# Reading a nanobody interface with a bacterial 5'-nucleotidase

The starting design is a nanobody modelled against a largely nonpolar surface of a bacterial 5'-nucleotidase, shown here as what may be only one domain. Everything said about binding, structures and outcomes alike, comes from computation rather than measurement.

Target: MKKILLTNDDGYHAKGIKALEQALEKMAEIYVVAPKHEKSACSQCITITAPLRAEKIKGKEGRHYRIDDGTPSDCVYLAINELFKHVSFDLVISGINLGSNMGEDTIYSGTVAGAIEGTIQGVPSIAISQILSNKIKHSLKF

Starting nanobody: QVQLQESGGGLVQPGGSLRLSCAASGTIYNSLVMGWYRQAPGKERELVASIIAGIFTLYAESVEGRFTISRDNVKNTLYLQMNSLKPEDTAMYYCRDGLSGSWGQGTQVTVSS

Co-folded model of the target and the binder:
């Protein structure tokens, strides 16, 4: 059975990553390592020095962790190298980011950063975002 | 909501091939996790193949090496190429969009000896 690592930028409890897990749960062994809270881009936010804290989630067969003060890249790194170092992941998926994610900020997006870290670690990786546009909202006003 | 229409089922001899199609209408890009399932009489519906983001594929062990899932983004169509068909592959085949949970109506595949 294929082994898939999920992470995101919106946090462990966000609807996007839960929807993704539900869509995949019957076809793969799902592992989730995600930030405890939403990690918004902030030009003045700096992680100076903090040990990353991983909280194992009860009732998930030891496959789910929340990471305090960690980025999606930290989550993927910790999952592959520490928390699940005996697991050979077949795919890393970062997402689904359900907020607006403008194209000009794609390089700095935490969602994309998670997929990049997976690729650096040698695992095929995908970043998934749902982008809302004014064109779609105007169409819904029928 | 995604509307799904399967086609391409039929009667085929053992060792034969079929290609199933699933046309998705109304919503083109919300179908990031799609799959083919099948249900034989008296059995539970089971996963056959899945494709994630149009590029990463998963297969049931019973069909790996014989079946190929693919997606044509221009036609917005999901395919299942079924080669080396066996009587055990006889079932109603369904297309599913994993995110919305929508199912197609199904297309019958019958492999007769």

Numbering runs sequentially along each chain and follows no antibody scheme.

From the binder's CDR1, L32 lies against target strand residue I128, and V33 against target helix residues A23 and L24. Framework L47 and CDR2 S50 meet target M27, in a loop. Also in CDR2, I52 bridges target L24 and I93, F56 covers target L91, and L58 reaches target K2 and M27. In CDR3, L99 rests on target A19 and I96.

Each variant is made from, and compared with, the best design so far. Swap positions always refer to the binder.

## 1. Positions 32 and 52

The swaps are L to R at position 32, which contacts target I128, and I to F at position 52, which contacts target L24 and I93. The pair is predicted to be severely damaging, and the binder cannot be placed reliably. A charge beside nonpolar I128 or a ring crowding the space at 52 could be responsible.

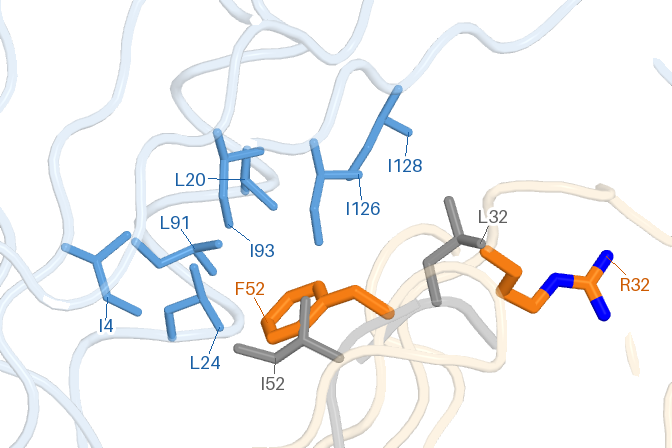
L to R at 32 and I to F at 52 near target L24, I93 and I128, with old side chains gray, new ones orange and target residues blue. Each close-up shows one of several predicted models, with close polar atoms joined by dashes; a bond that most other predictions lack is treated as absent in the text.

## 2. Positions 53 and 99

A to L at position 53 enlarges a residue that grazes target I126, while L to I at position 99 reshapes one touching target A19 and I96. The calculation strongly disfavors the variant. No dependable binding arrangement emerges, and the contacts do not explain why such mild chemistry fares so poorly.

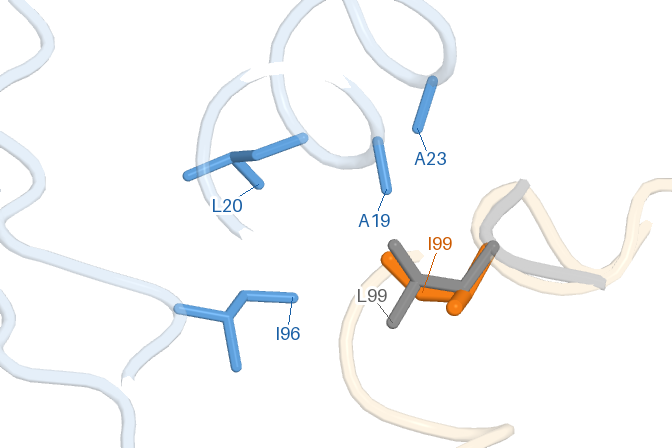
L to I at 99, overlaid on the earlier pose, near target A19, L20, A23 and I96.

## 3. Positions 52 and 58

I to V at position 52 shortens the bridge between target L24 and I93. L to R at position 58 changes the neighbor of target K2 and M27. This combination is predicted to be highly damaging, leaving the binder's placement uncertain. Valine may underfill its space, and arginine may be repelled by target K2.

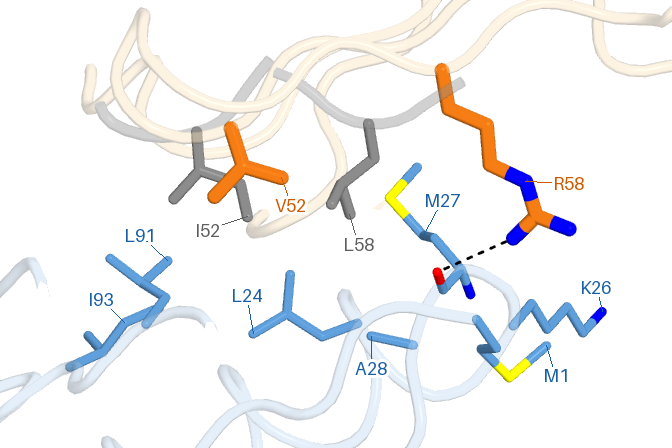
L to R at 58 and I to V at 52 near target L24, K26, M27 and I93.

## 4. Positions 32, 52 and 58

Here L to T at position 32, beside target I128, joins I to V at position 52 (target L24, I93) and L to R at position 58 (target K2, M27). The variant is heavily disfavored by the calculation, again without a trustworthy complex. Since the latter two swaps already fare badly together, we learn little about threonine.

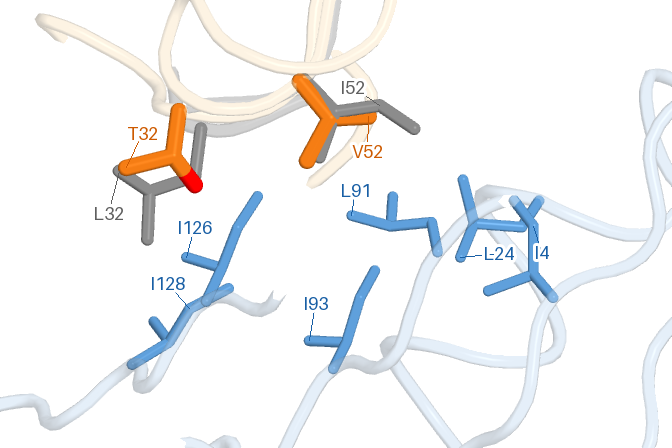
L to T at 32 and I to V at 52, overlaid on the earlier pose, near target L24, I93 and I128.

## 5. Positions 28 and 98

I to T at position 28 alters a CDR1 residue with no lasting contact. G to L at position 98 adds a side chain where CDR3 brushes target A23. The variant is predicted to be advantageous, and both swaps carry forward.

T28 stays clear of the target, while L98 settles against target A23. The binder repositions: F56 gains target K2 and L58 gains target A28, while V33 loosens from target A23 and S50 from target M27. Leucine covering the small helix alanine is a plausible cause, though it is not tested alone.

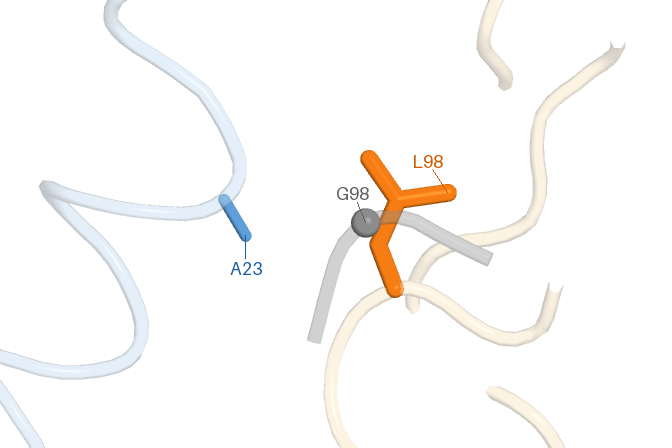
G to L at 98 beside target A23.

## 6. Positions 30, 33 and 52

The swaps are N to Y at position 30, which skims target I136; V to M at position 33, now lightly touching target L20 and L24; and I to V at position 52, against target L24 and I93. The calculation disfavors them by a wide margin and finds no convincing placement. Valine at 52 recurs among the poor variants, but the two enlarged CDR1 residues could also interfere.

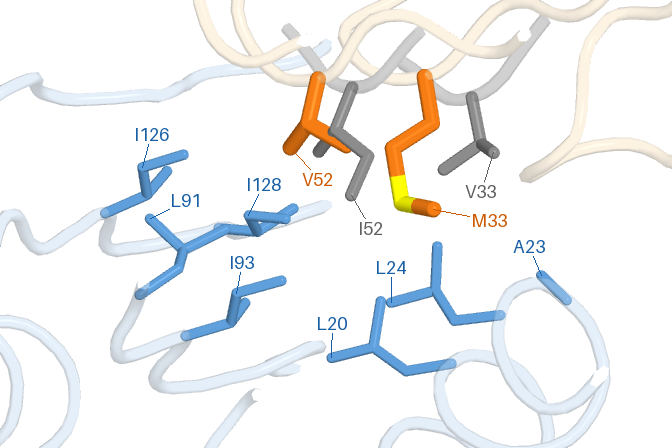
I to V at 52 and V to M at 33 near target L20, A23, L24 and I93.

## 7. Positions 30, 32 and 99

N to D at position 30 adds a charge at a faint contact with target I136. It comes with L to I at position 32, against target I128, and L to I at position 99, against target A19 and I96. The calculation favors this variant, which becomes the best design so far.

D30 grazes target K137, H138 and S139. I32 keeps target I128 and adds K137, while I99 meets target L20 and I96. Isoleucine's earlier branch point may fit better, and aspartate may complement the lysine. I99 also appears in variant 2, so its effect evidently depends on context.

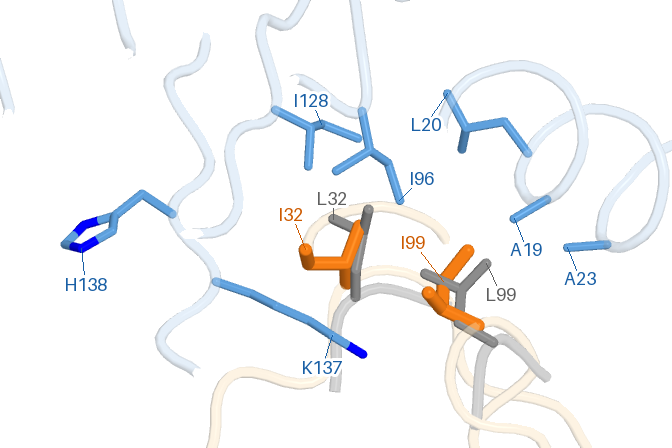
L to I at 99 and at 32 near target L20, I96, I128 and K137.

## 8. Positions 28 and 32

T to L at position 28 changes a residue away from the target, and I to E at position 32 changes one touching target I128 and K137. The result is predicted to be damaging. Binder L28 stays uninvolved, E32 retains only target I128, and L58 loses target A28. The carboxylate probably suits this nonpolar spot poorly, despite the nearby lysine.

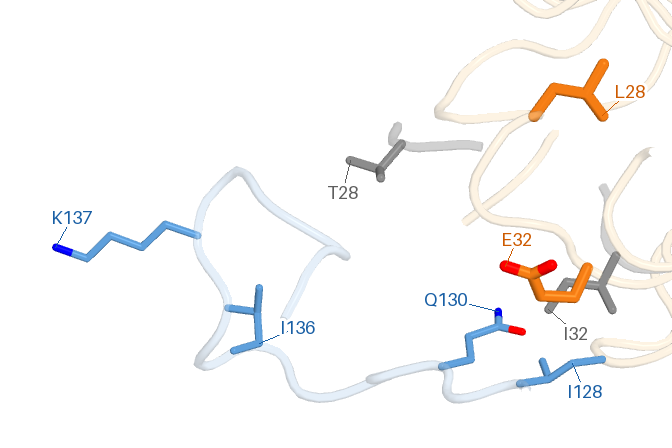
I to E at 32 and T to L at 28, with target I128, Q130, I136 and K137.

## 9. Positions 56, 99 and 100

F to H at position 56 replaces the ring against target K2, D90 and L91. I to P at position 99 affects contacts with target L20 and I96, and S to T at position 100 changes a free CDR3 residue. The set is predicted to be very damaging, with no credible complex. Histidine's polarity or proline's constraint on the backbone could be the cause.

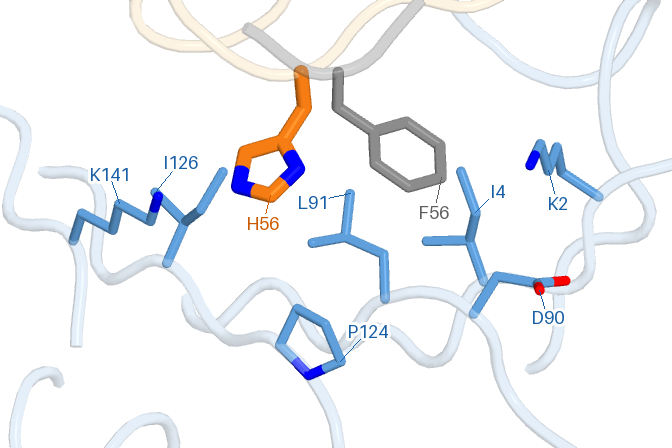
F to H at 56 near target K2, I4, D90 and L91.

## 10. Positions 30 and 100

D to N at position 30 removes the charge skimming target K137, H138 and S139, and S to P at position 100 stiffens a residue outside the interface. The pair is predicted to be tolerated, with no real gain, and is not kept. N30 drifts out of contact, and I99 trades target I96 for A23. This suggests that the charge at 30 matters little.

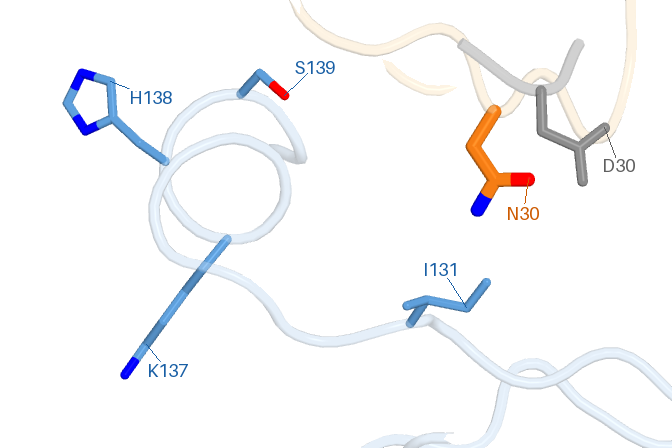
D to N at 30 near target K137, H138 and S139.

## 11. Positions 53 and 54

A to L at position 53 enlarges a residue now resting on target I126. G to D at position 54 changes its neighbor, which has no regular partner. The variant is favored by the calculation, and both swaps are kept.

L53 spans target I126 and S139, D54 stays free, and I99 loses target I96. Broader coverage of the strands may explain the gain, although D54 could influence the loop's shape. L53 also appears in variant 2, before the binder repositioned, so the surrounding design seems to matter.

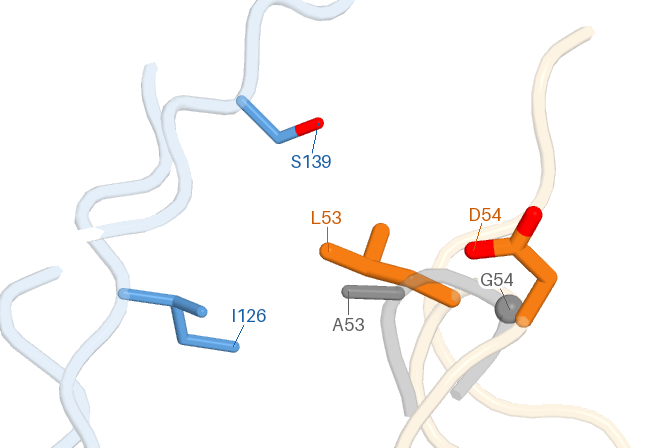
A to L at 53 and G to D at 54, with target I126 and S139.

## 12. Positions 55 and 58

I to A at position 55 trims the residue against target K141. L to D at position 58 replaces the one touching target K2, M27 and A28. A strongly damaging effect is predicted. A55 still reaches target K141, but D58 only brushes target K2; F56 loses target D90, while L53 gains target I128. Uncovering the methionine probably costs more than an acid near lysine can repay.

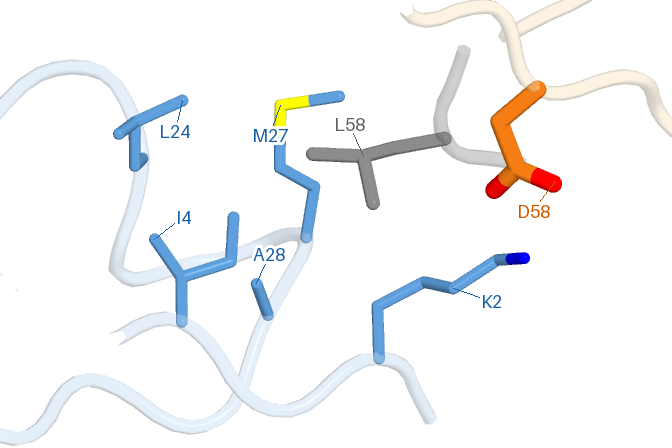
L to D at 58 near target K2, M27 and A28.

## 13. Positions 32 and 56

I to L at position 32 restores the original residue at a site touching target I96, I128 and K137. F to R at position 56 replaces the ring against target K2, I4, D90 and L91. The calculation sharply disfavors the pair and cannot settle on a placement. Arginine might pair with target D90, but would also bring charge to a lysine and nonpolar side chains.

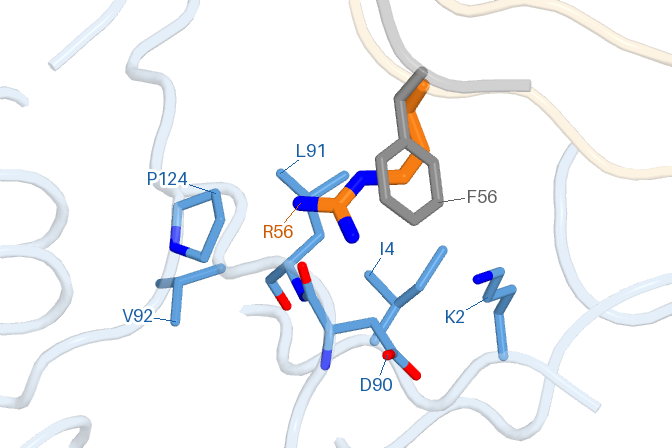
F to R at 56, overlaid on the earlier pose, near target K2, I4, D90 and L91.

## 14. Positions 28, 32 and 50

This variant combines T to E at position 28, which grazes target K135; I to L at position 32, against target I96, I128 and K137; and S to N at position 50, which skims target M27. It is predicted to be severely damaging.

The binder moves. E28 and Y29 meet target L132, L32 exchanges target I128 for Q130, and N50 hydrogen-bonds to the backbone of target A23. V33 slides from target A23 and L24 to A19, I52 gains target L20, and L47 leaves target M27. The new contacts apparently fail to compensate for the old packing.

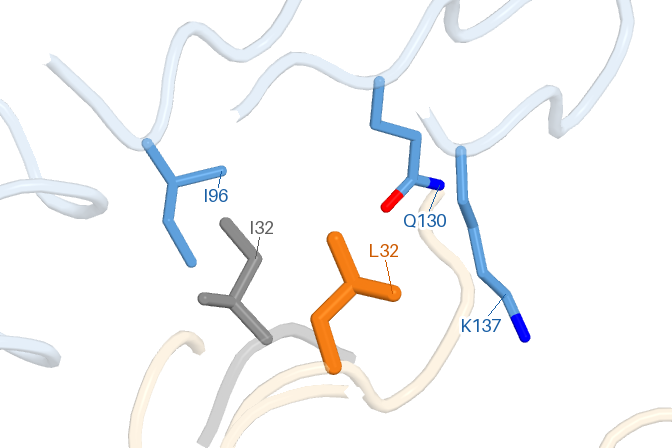
I to L at 32, with the old binder overlaid on the new pose, near target I96, Q130 and K137.

## 15. Positions 52 and 56

I to P at position 52 alters the contact with target L24, and F to L at position 56 the contacts with target K2, I4, D90 and L91. The variant is strongly disfavored by the calculation, which yields no reliable complex. Both replacements are nonpolar, so shape is the likelier issue: proline may distort CDR2, and leucine lacks the ring's broad face.

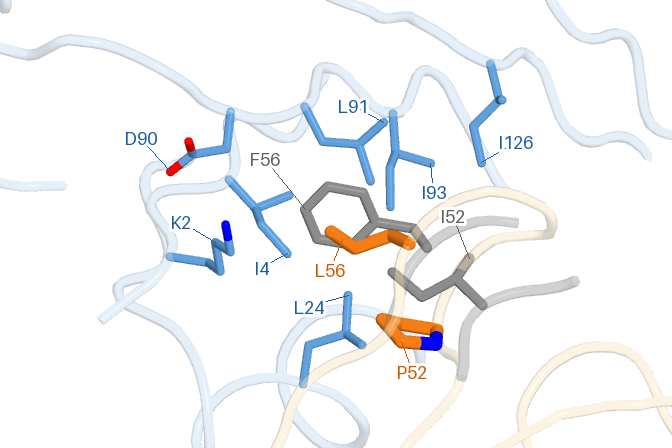
I to P at 52 and F to L at 56, overlaid on the earlier pose, near target I4, L24, L91 and I93.

## 16. Positions 50, 56 and 59

S to Q at position 50 and Y to F at position 59 change residues that lightly touch target M27. F to H at position 56 changes the ring against target K2, I4, D90 and L91. Together they are predicted to be highly damaging.

Q50 contacts target M27 and hydrogen-bonds to the backbone of target A23, while F59 behaves like the tyrosine. H56 keeps only target L91, and L58 loses target A28. The lost packing around 56 probably outweighs the added bond.

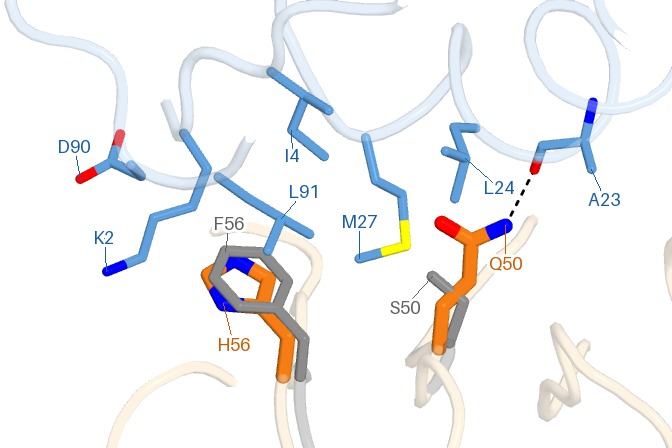
F to H at 56 and S to Q at 50 near target I4, A23, M27 and L91.

## 17. Positions 29 and 55

Y to G at position 29 removes a CDR1 ring with no persistent contact, and I to V at position 55 shortens the residue against target K141. The calculation finds the pair tolerated and essentially neutral, so the best design so far stands. G29 brushes target K135 and V55 keeps target K141, suggesting that neither position needs its full bulk.

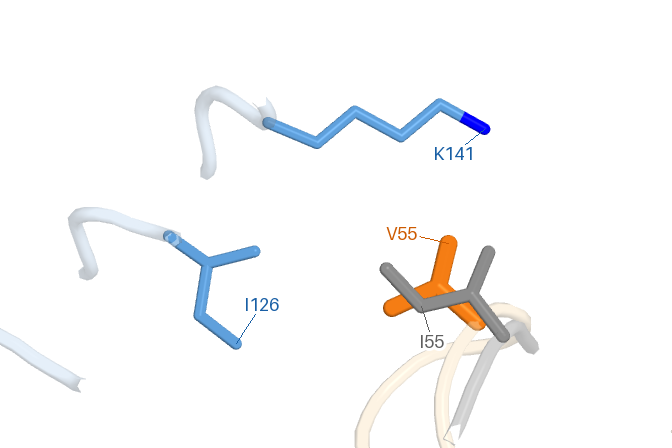
I to V at 55 near target I126 and K141.

## 18. Positions 29 and 56

Y to Q at position 29 changes that same unengaged residue, while F to V at position 56 shrinks the one against target K2, I4, D90 and L91. The calculation disfavors this variant. Q29 reaches target K135, but V56 merely grazes target I126. The binder slips, with I32 moving from target I128 to Q130, V33 from target A23 and L24 to A19, and L47 gaining target A23. Since position 29 can do without its ring, losing F56 is the likelier cause.

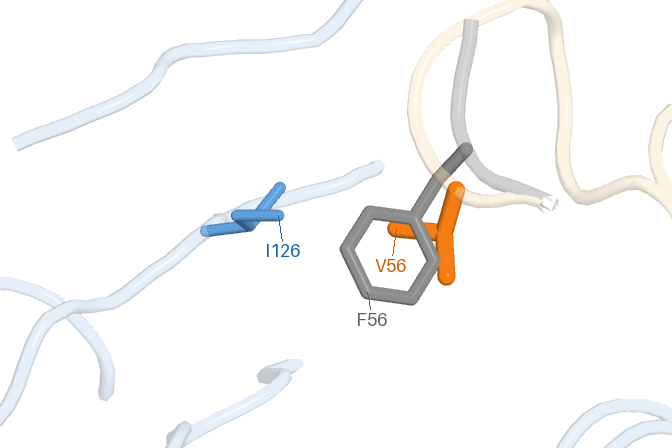
F to V at 56, with the old binder overlaid on the new pose, near target I126.

## The resulting design and its target

The best design overall is variant 11. It differs from the start by T28, D30, I32, L53, D54, L98 and I99, is predicted to be far better, and has a confidently modelled interface.

Final nanobody: QVQLQESGGGLVQPGGSLRLSCAASGTTYDSIVMGWYRQAPGKERELVASIILDIFTLYAESVEGRFTISRDNVKNTLYLQMNSLKPEDTAMYYCRDLISGSWGQGTQVTVSS

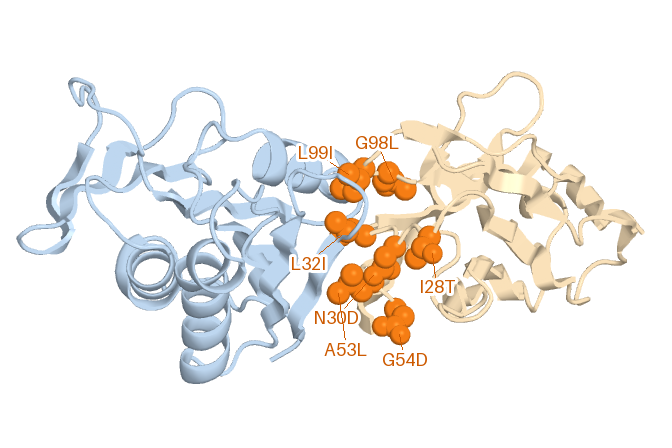
The final complex, with the target pale blue, the binder pale orange and side chains that differ from the start as orange spheres.

The predictions favor broad, well-fitted nonpolar coverage. On the target helix, binder V33, I52, L98 and I99 together cover A19, A23 and L24. On the strand side, they favor isoleucine at binder position 32 against target I96, I128 and K137, and leucine at 53 against target I126 and S139. Binder F56 supplies a large nonpolar ring for target K2, I4, D90 and L91, while L47 and L58 cover target M27. Every variant replacing I52, F56 or L58 is disfavored, though always with other swaps present.

Binder positions 29, 30, 55 and 100 appear more forgiving. The predictions argue against charges at 32, 56 or 58, even near an oppositely charged target residue, and against shrinking 52 or 56. They also give no support to gaining a hydrogen bond at 50 at the expense of packing elsewhere.